# Nanobody variants against a ribonuclease P protein

The starting design is a nanobody that sits mainly against loops of the ribonuclease P protein component from Actinomycetota.

Target sequence: MLARGNRMRNSQDFRQTIRSGKRSARPTLVAHVVPGGSGYTSVGFVVSKAVGPAVVRNRVKRRLRHLMRDRIERLPPGSRLVIRALPESARHSASSLCRDLDGALAKCGVL

Starting design: DVQLVESGGGLVQPGGSLRLSCAASGFTISSYYMGWFRQAPGKEREFIGAIRPGSDWPYYAVSEKGRFTISRDNSKNTLYLQMNSLRPEDTAVYYCAAYRPGRGRGQGERYPYWGQGTLVTVSS

Backbone model:
């Protein structure tokens, strides 16, 4: 489970990360990344109703939180990330989400 | 103990260049994220860029436009910031910082070690 101190909660942080971050779109997700900073690394997740019913959205969100937990210490300290799940994330395996996440983070220069 | 000492700051004319150094002692910089930050008067501290442990490839803040280059000399345990095409808005105190990645599962980390800073003034 991704720790509470690494969960982005402030709407301003979401907006700034989406506007200013490096963007990489993959089939199952889009990453927005602002590398590095003086604070703790924080990660926000956007899983809209377009992904599916609540059970599906919760499953996708849990998978992404798990994947990000395993990567937090490898990212530049103080990074801000927003991971948006696309509708295809509901139809793909956990391994596909993993590949897309790693590809997106590598494209953004943080893995 | 861990210490970071920045040097190389000073007064420079617009368009000029400076190279800042960050001498580290008490640890081996190749095992740490080593980063540069700056803080202009009355403004928040701004991330410039850093180098990962075990890598020679720096990464830079999204706003960085390629005028600054970060490098590391492991034999001298020293981090560098080469600044070119300097502008008055680059006037700030420049800091280096170090972060050691942990192995445990916890909250994300932030830079715990900071130098005292070196002042760069860009003025005609």
């Amino acid at each position: 489970m991704l720790a509470r101190g690494n969960r982005m909660r402030n709407s301003q942080d979401f907006r700034q990360t989406i506007r200013s971050g490096k963007r990489s779109a993959r089939p199952t997700l889009v990453a927005h990344v602002v590398p590095g900073g003086s604070g703790y690394t924080s990660v926000g997740f956007v899983v809209s109703k377009a992904v599916g019913p609540a059970v599906v959205r919760n499953r996708v969100k849990r998978r992404l939180r798990h994947l990000m937990r395993d990567r937090i210490e490898r990212l530049p300290p103080g990074s801000r990330l927003v991971i948006r799940a696309l509708p295809e994330s509901a139809r793909h395996s956990a391994s596909s989400l993993c590949r897309d996440l790693d590809g997106a983070l590598a494209k953004c220069g943080v893995l | 103990d861990v210490q970071l000492v920045e040097s190389g700051g000073g007064l420079v004319q617009p368009g000029g260049s400076l190279r800042l150094s960050c001498a580290a002692s008490g640890f081996t910089i190749s095992s740490y994220y080593m980063g540069w930050f700056r803080q202009a008067p009355g403004k928040e501290r701004e991330f410039i860029g850093a180098i990962r442990p075990g890598s020679d490839w720096p990464y830079y803040a999204v706003s960085e436009k390629g005028r600054f280059t970060i490098s590391r000399d492991n034999s001298k345990n020293t981090l560098y910031l080469q600044m070119n095409s300097l502008r008055p808005e680059d006037t700030a105190v420049y800091y280096c910082a170090a972060y050691r990645p942990g192995r445990g599962r916890g909250q994300g980390e932030r830079y715990p070690y900071w130098g005292q800073g070196t002042l760069v003034t860009v003025s005609s």

Residues are numbered sequentially along each chain, not by an antibody scheme. The binder's Tyr33, Tyr59, Tyr99 and Tyr111 gather around target Pro76 and Pro77, while its framework residues Phe37, Phe47 and Trp114 cover the target loop from Pro35 to Ser38. All structures and changes in binding described here are predictions, not measurements.

## 1. Tyr33Val, Arg52Asn and Gly106Pro

Binder Tyr33, in CDR1, rests on target Pro76 and Pro77 and hydrogen-bonds to the Arg74 backbone. Binder Arg52 grazes the target's C-terminus, and Gly106 grazes target Ala3 and Asn6.

The mutant is predicted to be affinity-reducing, so the starting design stays. No reliable pose emerges, and the three effects cannot be separated.

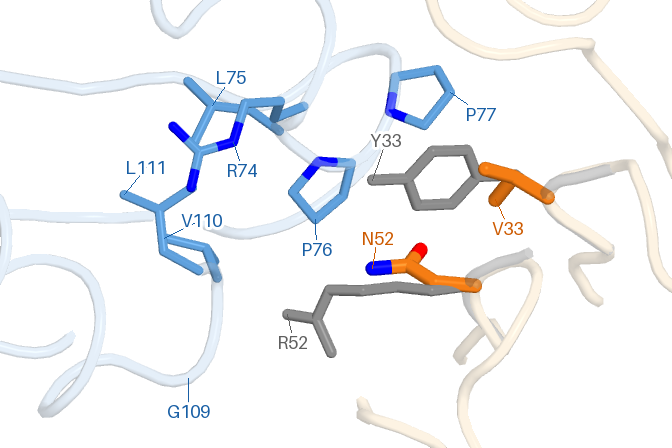
Arg52Asn and Tyr33Val laid onto the earlier pose, with old side chains gray, new ones orange, and target residues, including Arg74 to Pro77, blue. These views use one predicted model apiece and draw its polar contacts as dashes; the text goes by what most predictions agree on, which may be fewer bonds.

## 2. Tyr33Trp

This mutation enlarges the ring on target Pro76 and Pro77 and removes its hydroxyl.

The variant is a keeper, predicted to bind better, and becomes the running best. Trp33 gives up the bond to target Arg74 but adds packing on Leu75, while binder Tyr59 gains target Gly109 and Val110. A broader nonpolar face probably outweighs the lost hydrogen bond.

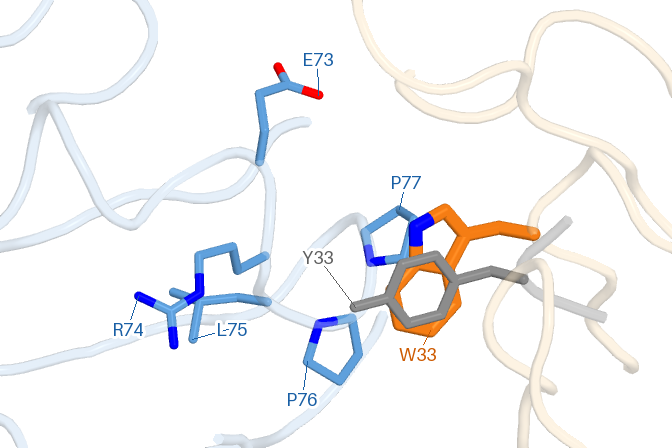
Tyr33Trp beside target Arg74, Leu75, Pro76 and Pro77.

## 3. Trp33Val

A small, branched side chain replaces the indole covering target Leu75, Pro76 and Pro77.

The prediction is a large impairment in binding, and Trp33 stays. The variant cannot be placed with confidence, but valine is probably too short to span this patch.

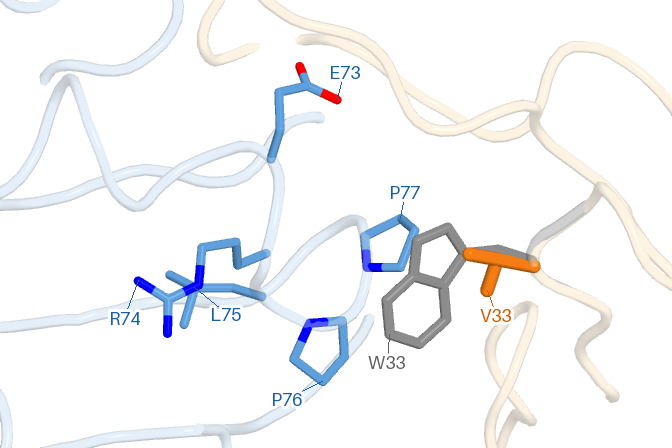
Trp33Val laid onto the earlier pose, beside target Leu75, Pro76 and Pro77.

## 4. Gln107Gly

Binder Gln107, in CDR3, hydrogen-bonds through its backbone to target Tyr40.

Against the running best, predicted binding is a tie, and glutamine is retained. The glycine backbone bonds to target Asn6 instead, so one main-chain interaction may simply replace another.

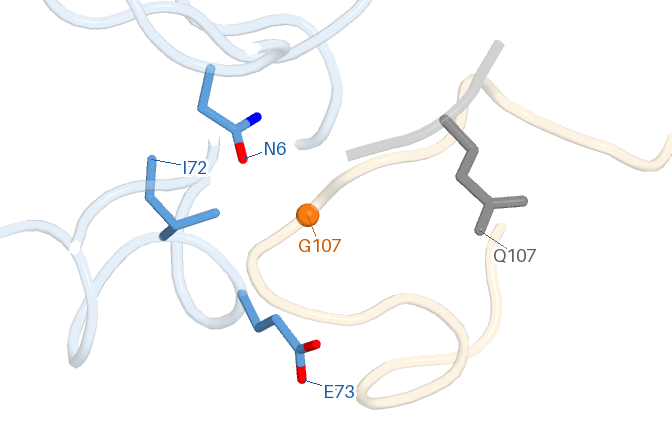
Gln107Gly near target Asn6, Ile72 and Glu73, with the old binder laid onto the new pose.

## 5. Arg105Asn

Binder Arg105, also in CDR3, lies against target Glu73.

The mutant is classed as affinity-neutral in the prediction and is not carried forward. Asn105 makes no lasting contact, but the backbone of binder Gly104 now bonds to target Glu73, which may compensate.

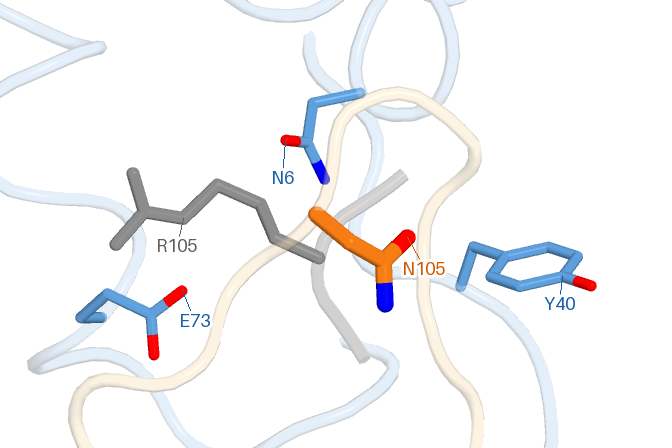
Arg105Asn with target Asn6, Tyr40 and Glu73.

## 6. Tyr99Asn

Binder Tyr99, at the start of CDR3, leans on target Pro77.

This variant is dropped, as it is predicted to bind worse. Asn99 still touches that proline, so the loss may lie in the quality of the contact: a small amide suits a proline ring less well than an aromatic face does.

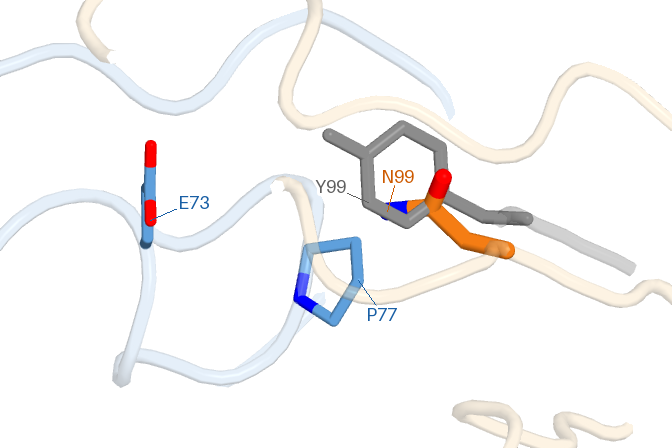
Tyr99Asn with target Glu73 and Pro77.

## 7. Gln107Gly, Arg110Gln and Tyr111Ile

Three CDR3 residues change together. Gln107 bonds to target Tyr40, Arg110 lies along target Gly39 and Tyr40, and Tyr111 meets target Pro77.

The expected effect on binding is a severe impairment, and none is kept. No dependable pose results. Gln107Gly alone is neutral, which points toward the other two mutations or the combination.

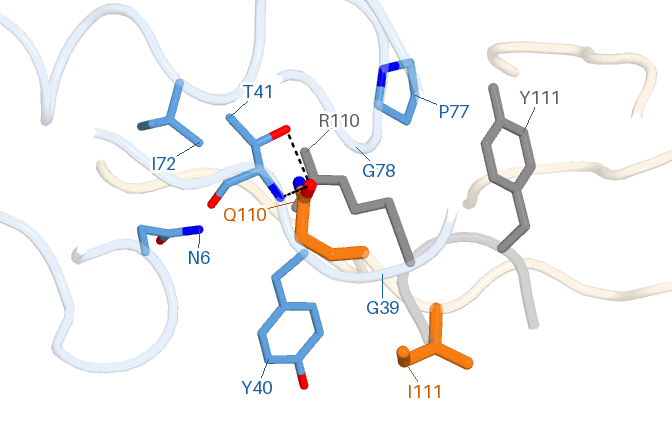
Arg110Gln and Tyr111Ile near target Gly39, Tyr40 and Pro77.

## 8. Arg110Ile

A branched hydrocarbon replaces the charged side chain lying on target Gly39 and Tyr40.

In modelled binding, neither variant nor running best has a clear advantage, and arginine stays. Ile110 keeps both contacts, reaches target Pro77 and forms a main-chain hydrogen bond with target Ser38. The contacts do not explain why these additions bring no benefit.

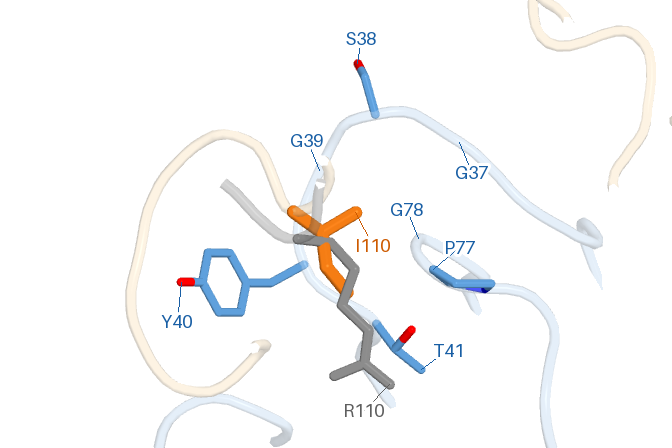
Arg110Ile beside target Ser38, Gly39, Tyr40 and Pro77.

## 9. Arg110Ser

The same arginine on target Gly39 and Tyr40 now becomes small and polar.

The computed classification is affinity-neutral, leaving the running best unchanged. Ser110 touches only target Gly39. Together with isoleucine, this suggests that neither charge nor length is essential here.

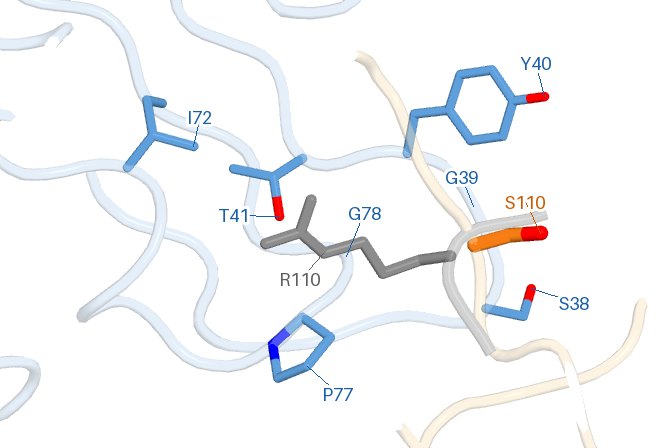
Arg110Ser beside target Ser38, Gly39 and Tyr40.

## 10. Tyr59Met

Binder Tyr59, in CDR2, contacts target Pro76, Gly109 and Val110.

The variant is predicted to bind better and is kept as the running best. Of those partners, Met59 retains only target Pro76, so added contacts do not explain the gain. A slimmer, nonpolar side chain may fit more comfortably beside the proline.

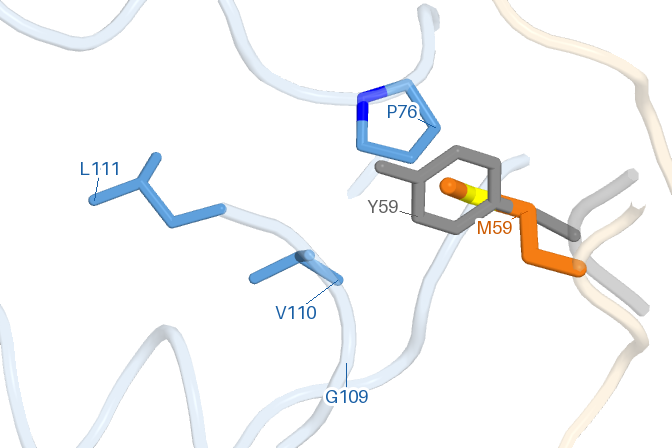
Tyr59Met with target Pro76, Gly109 and Val110.

## 11. Tyr111Trp

Binder Tyr111 presents its ring to target Pro77.

Tryptophan is a probable improvement in modelled binding and joins the running best. It keeps that packing and hydrogen-bonds to the backbone of target Gly37 and Pro77, although binder Gly102 loses its backbone bond to target Glu73. Linking two target loops through one residue plausibly repays that loss.

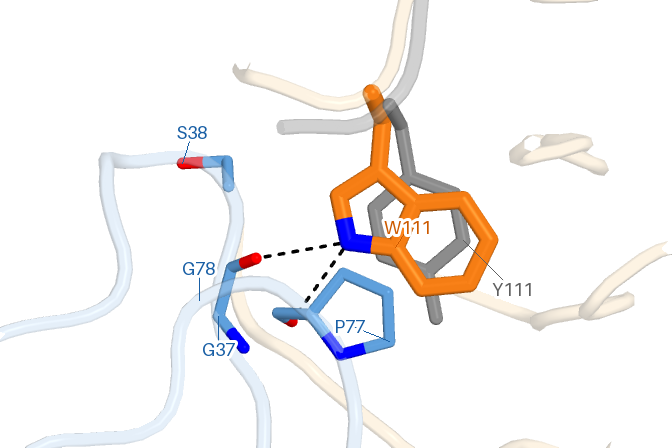
Tyr111Trp among target Gly37, Ser38, Pro77 and Gly78.

## 12. Pro58Thr

Binder Pro58, in CDR2, has no persistent contact with the target.

The advantage in predicted binding goes to the running best, so proline stays. Thr58 makes no regular contact either, and binder Trp57 gains one with target Gly109, which leaves the loss unexplained. Proline restricts the backbone and may help hold CDR2 in shape.

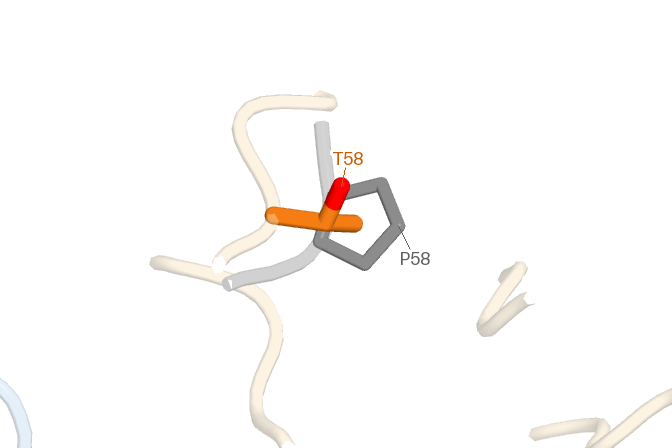
Pro58Thr, with no target residue near enough to draw.

## 13. Trp33Tyr, Arg52Leu and Met59Tyr

In the running best, binder Trp33 covers target Arg74 through Pro77, Arg52 hydrogen-bonds to the backbone of target Arg74 and Val110, and Met59 touches target Pro76 and Val110.

The mutant is predicted to be strongly affinity-reducing and is set aside. The pose shifts: Tyr33 meets target Pro76 and bonds to the Val110 backbone, Leu52 only brushes target Gly109, and Tyr59 moves to target Pro35. Binder Val62 and Arg110 lose target Pro35 and Gly39, respectively. A leucine side chain cannot donate hydrogen bonds, which may compound the reversal of two favorable mutations.

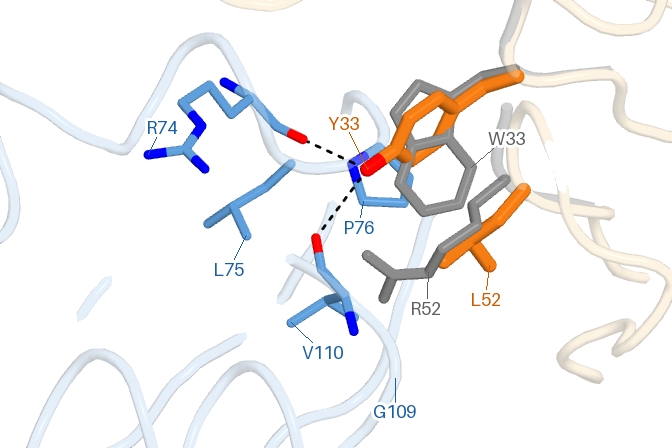
Trp33Tyr and Arg52Leu near target Arg74, Pro76 and Val110, with the old binder laid onto the new pose.

## 14. Gly102Tyr, Gly108Phe and Arg110Phe

Three aromatic rings enter CDR3. Beforehand, Gly102 skims target Glu73, Gly108 skims target Asn6 and Tyr40, and Arg110 rests on target Gly39 and Tyr40.

Expected to bind worse, the variant is dropped. Tyr102 and Phe110 find no new partners, Phe108 reaches target Ala3, and the backbones of binder Arg105 and Gln107 bond to target Glu73 and Asn6, respectively. These gains do not account for the result; losing two glycines may strain the loop.

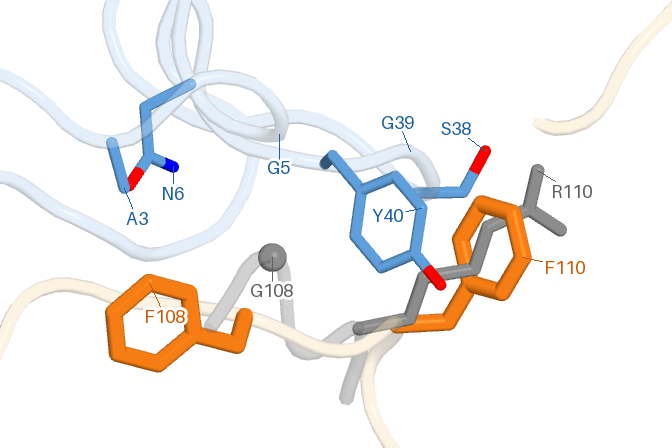
Arg110Phe and Gly108Phe near target Ala3, Asn6, Gly39 and Tyr40.

## 15. Met59Val, Gln107Met and Glu109Asp

Binder Met59 sits on target Pro76 and Val110, while Gln107 and Glu109 make only glancing contact with target Asn6 and Tyr40, respectively.

The combination is a predicted improvement in binding and becomes the running best. Val59 bridges target Pro35 and Pro76, Met107 lies against target Glu73, and Asp109 lightly touches target Gly39, Tyr40 and Pro77. The new packing by valine and methionine may help, but no mutation can be credited individually.

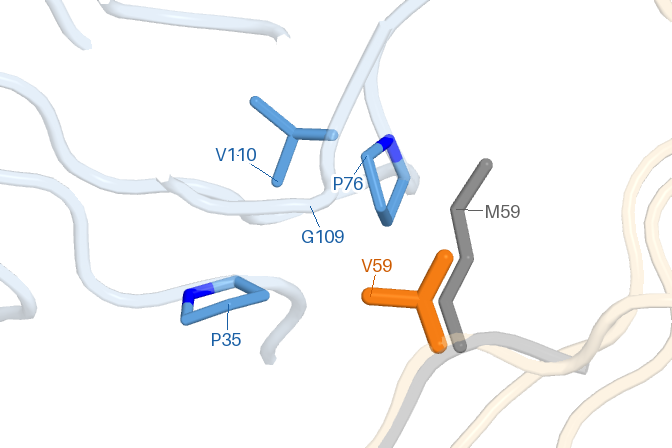
Met59Val with target Pro35, Pro76, Gly109 and Val110.

## 16. Trp33Tyr, Arg52Gly and Trp111Tyr

Binder Trp33 covers target Leu75 through Pro77. Arg52 bonds to the target backbone at Arg74 and Val110, and binder Trp111 does so at Gly37 and Pro77.

Computed binding favors the running best, which stands. Tyr33 keeps the packing and bonds to target Arg74, and binder Gly102 bonds to target Glu73. However, Gly52 loses hold of the target, and Tyr111 keeps only its packing on target Pro77. Smaller rings and the forfeited hydrogen bonds may both contribute.

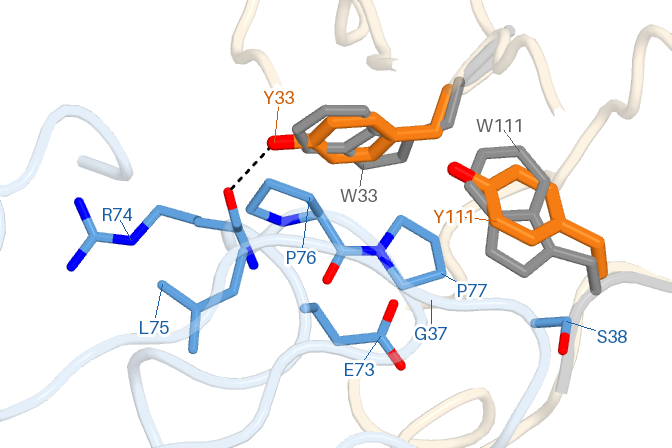
Trp33Tyr and Trp111Tyr near target Gly37 and Arg74 to Pro77.

## 17. Val59Tyr, Met107Gly and Asp109Glu

Binder Val59 spans target Pro35 and Pro76, Met107 contacts target Glu73, and Asp109 skirts target Gly39, Tyr40 and Pro77.

The predicted classification is strongly affinity-reducing, and the variant is discarded. Tyr59 trades target Pro35 for Gly109 and Val110, the Gly107 backbone bonds to target Asn6, and Glu109 grazes target Tyr40. Binder Trp111 adds target Ser38. The result fits the earlier preference against tyrosine at position 59, though the other mutations may share responsibility.

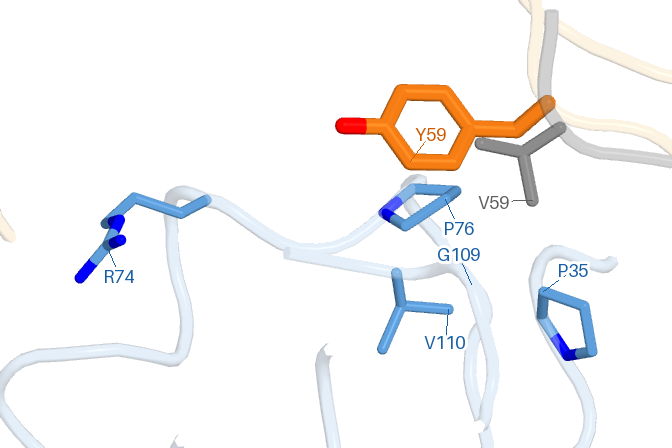
Val59Tyr with target Pro35, Pro76, Gly109 and Val110.

## The final design and what the target wants

The overall best is variant 15, which is predicted to bind far better than the start. It carries Tyr33Trp, Tyr59Val, Gln107Met, Glu109Asp and Tyr111Trp.

Final design: DVQLVESGGGLVQPGGSLRLSCAASGFTISSYWMGWFRQAPGKEREFIGAIRPGSDWPVYAVSEKGRFTISRDNSKNTLYLQMNSLRPEDTAVYYCAAYRPGRGRGMGDRWPYWGQGTLVTVSS

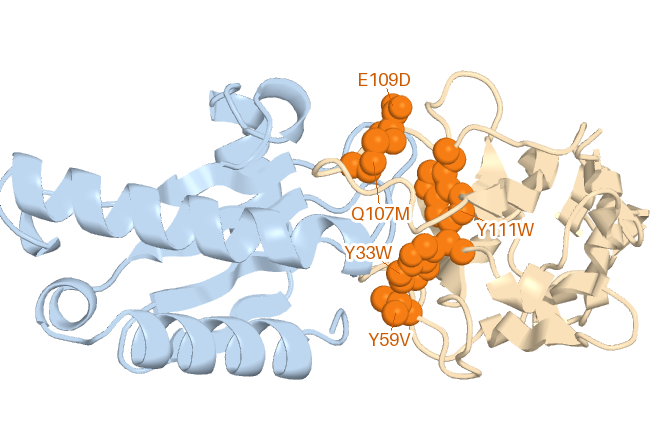
The final complex, with the target pale blue, the binder pale orange and side chains that differ from the start as orange spheres.

The predictions favor broad aromatic faces around target Leu75, Pro76 and Pro77: tryptophan at binder positions 33 and 111, and tyrosine at 99. At binder position 59 they favor a nonpolar, nonaromatic side chain, either methionine or, alongside Met107 and Asp109, valine. The binder's Phe37, Phe47, Val62 and Trp114 cover target Pro35 to Ser38, although no variant tests them.

The modelled hydrogen bonds from binder Arg52 and Trp111 go to exposed target backbone. Both residues appear worth keeping, though Arg52 is never changed alone. Binder positions 105, 107 and 110 tolerate the single substitutions tried.

The predictions disfavor small side chains at binder positions 33 and 99, tyrosine at 59, threonine in place of Pro58, and aromatic rings added together at 102, 108 and 110. Covering the target's prolines with well-fitting side chains appears to matter more than adding contacts around the edge.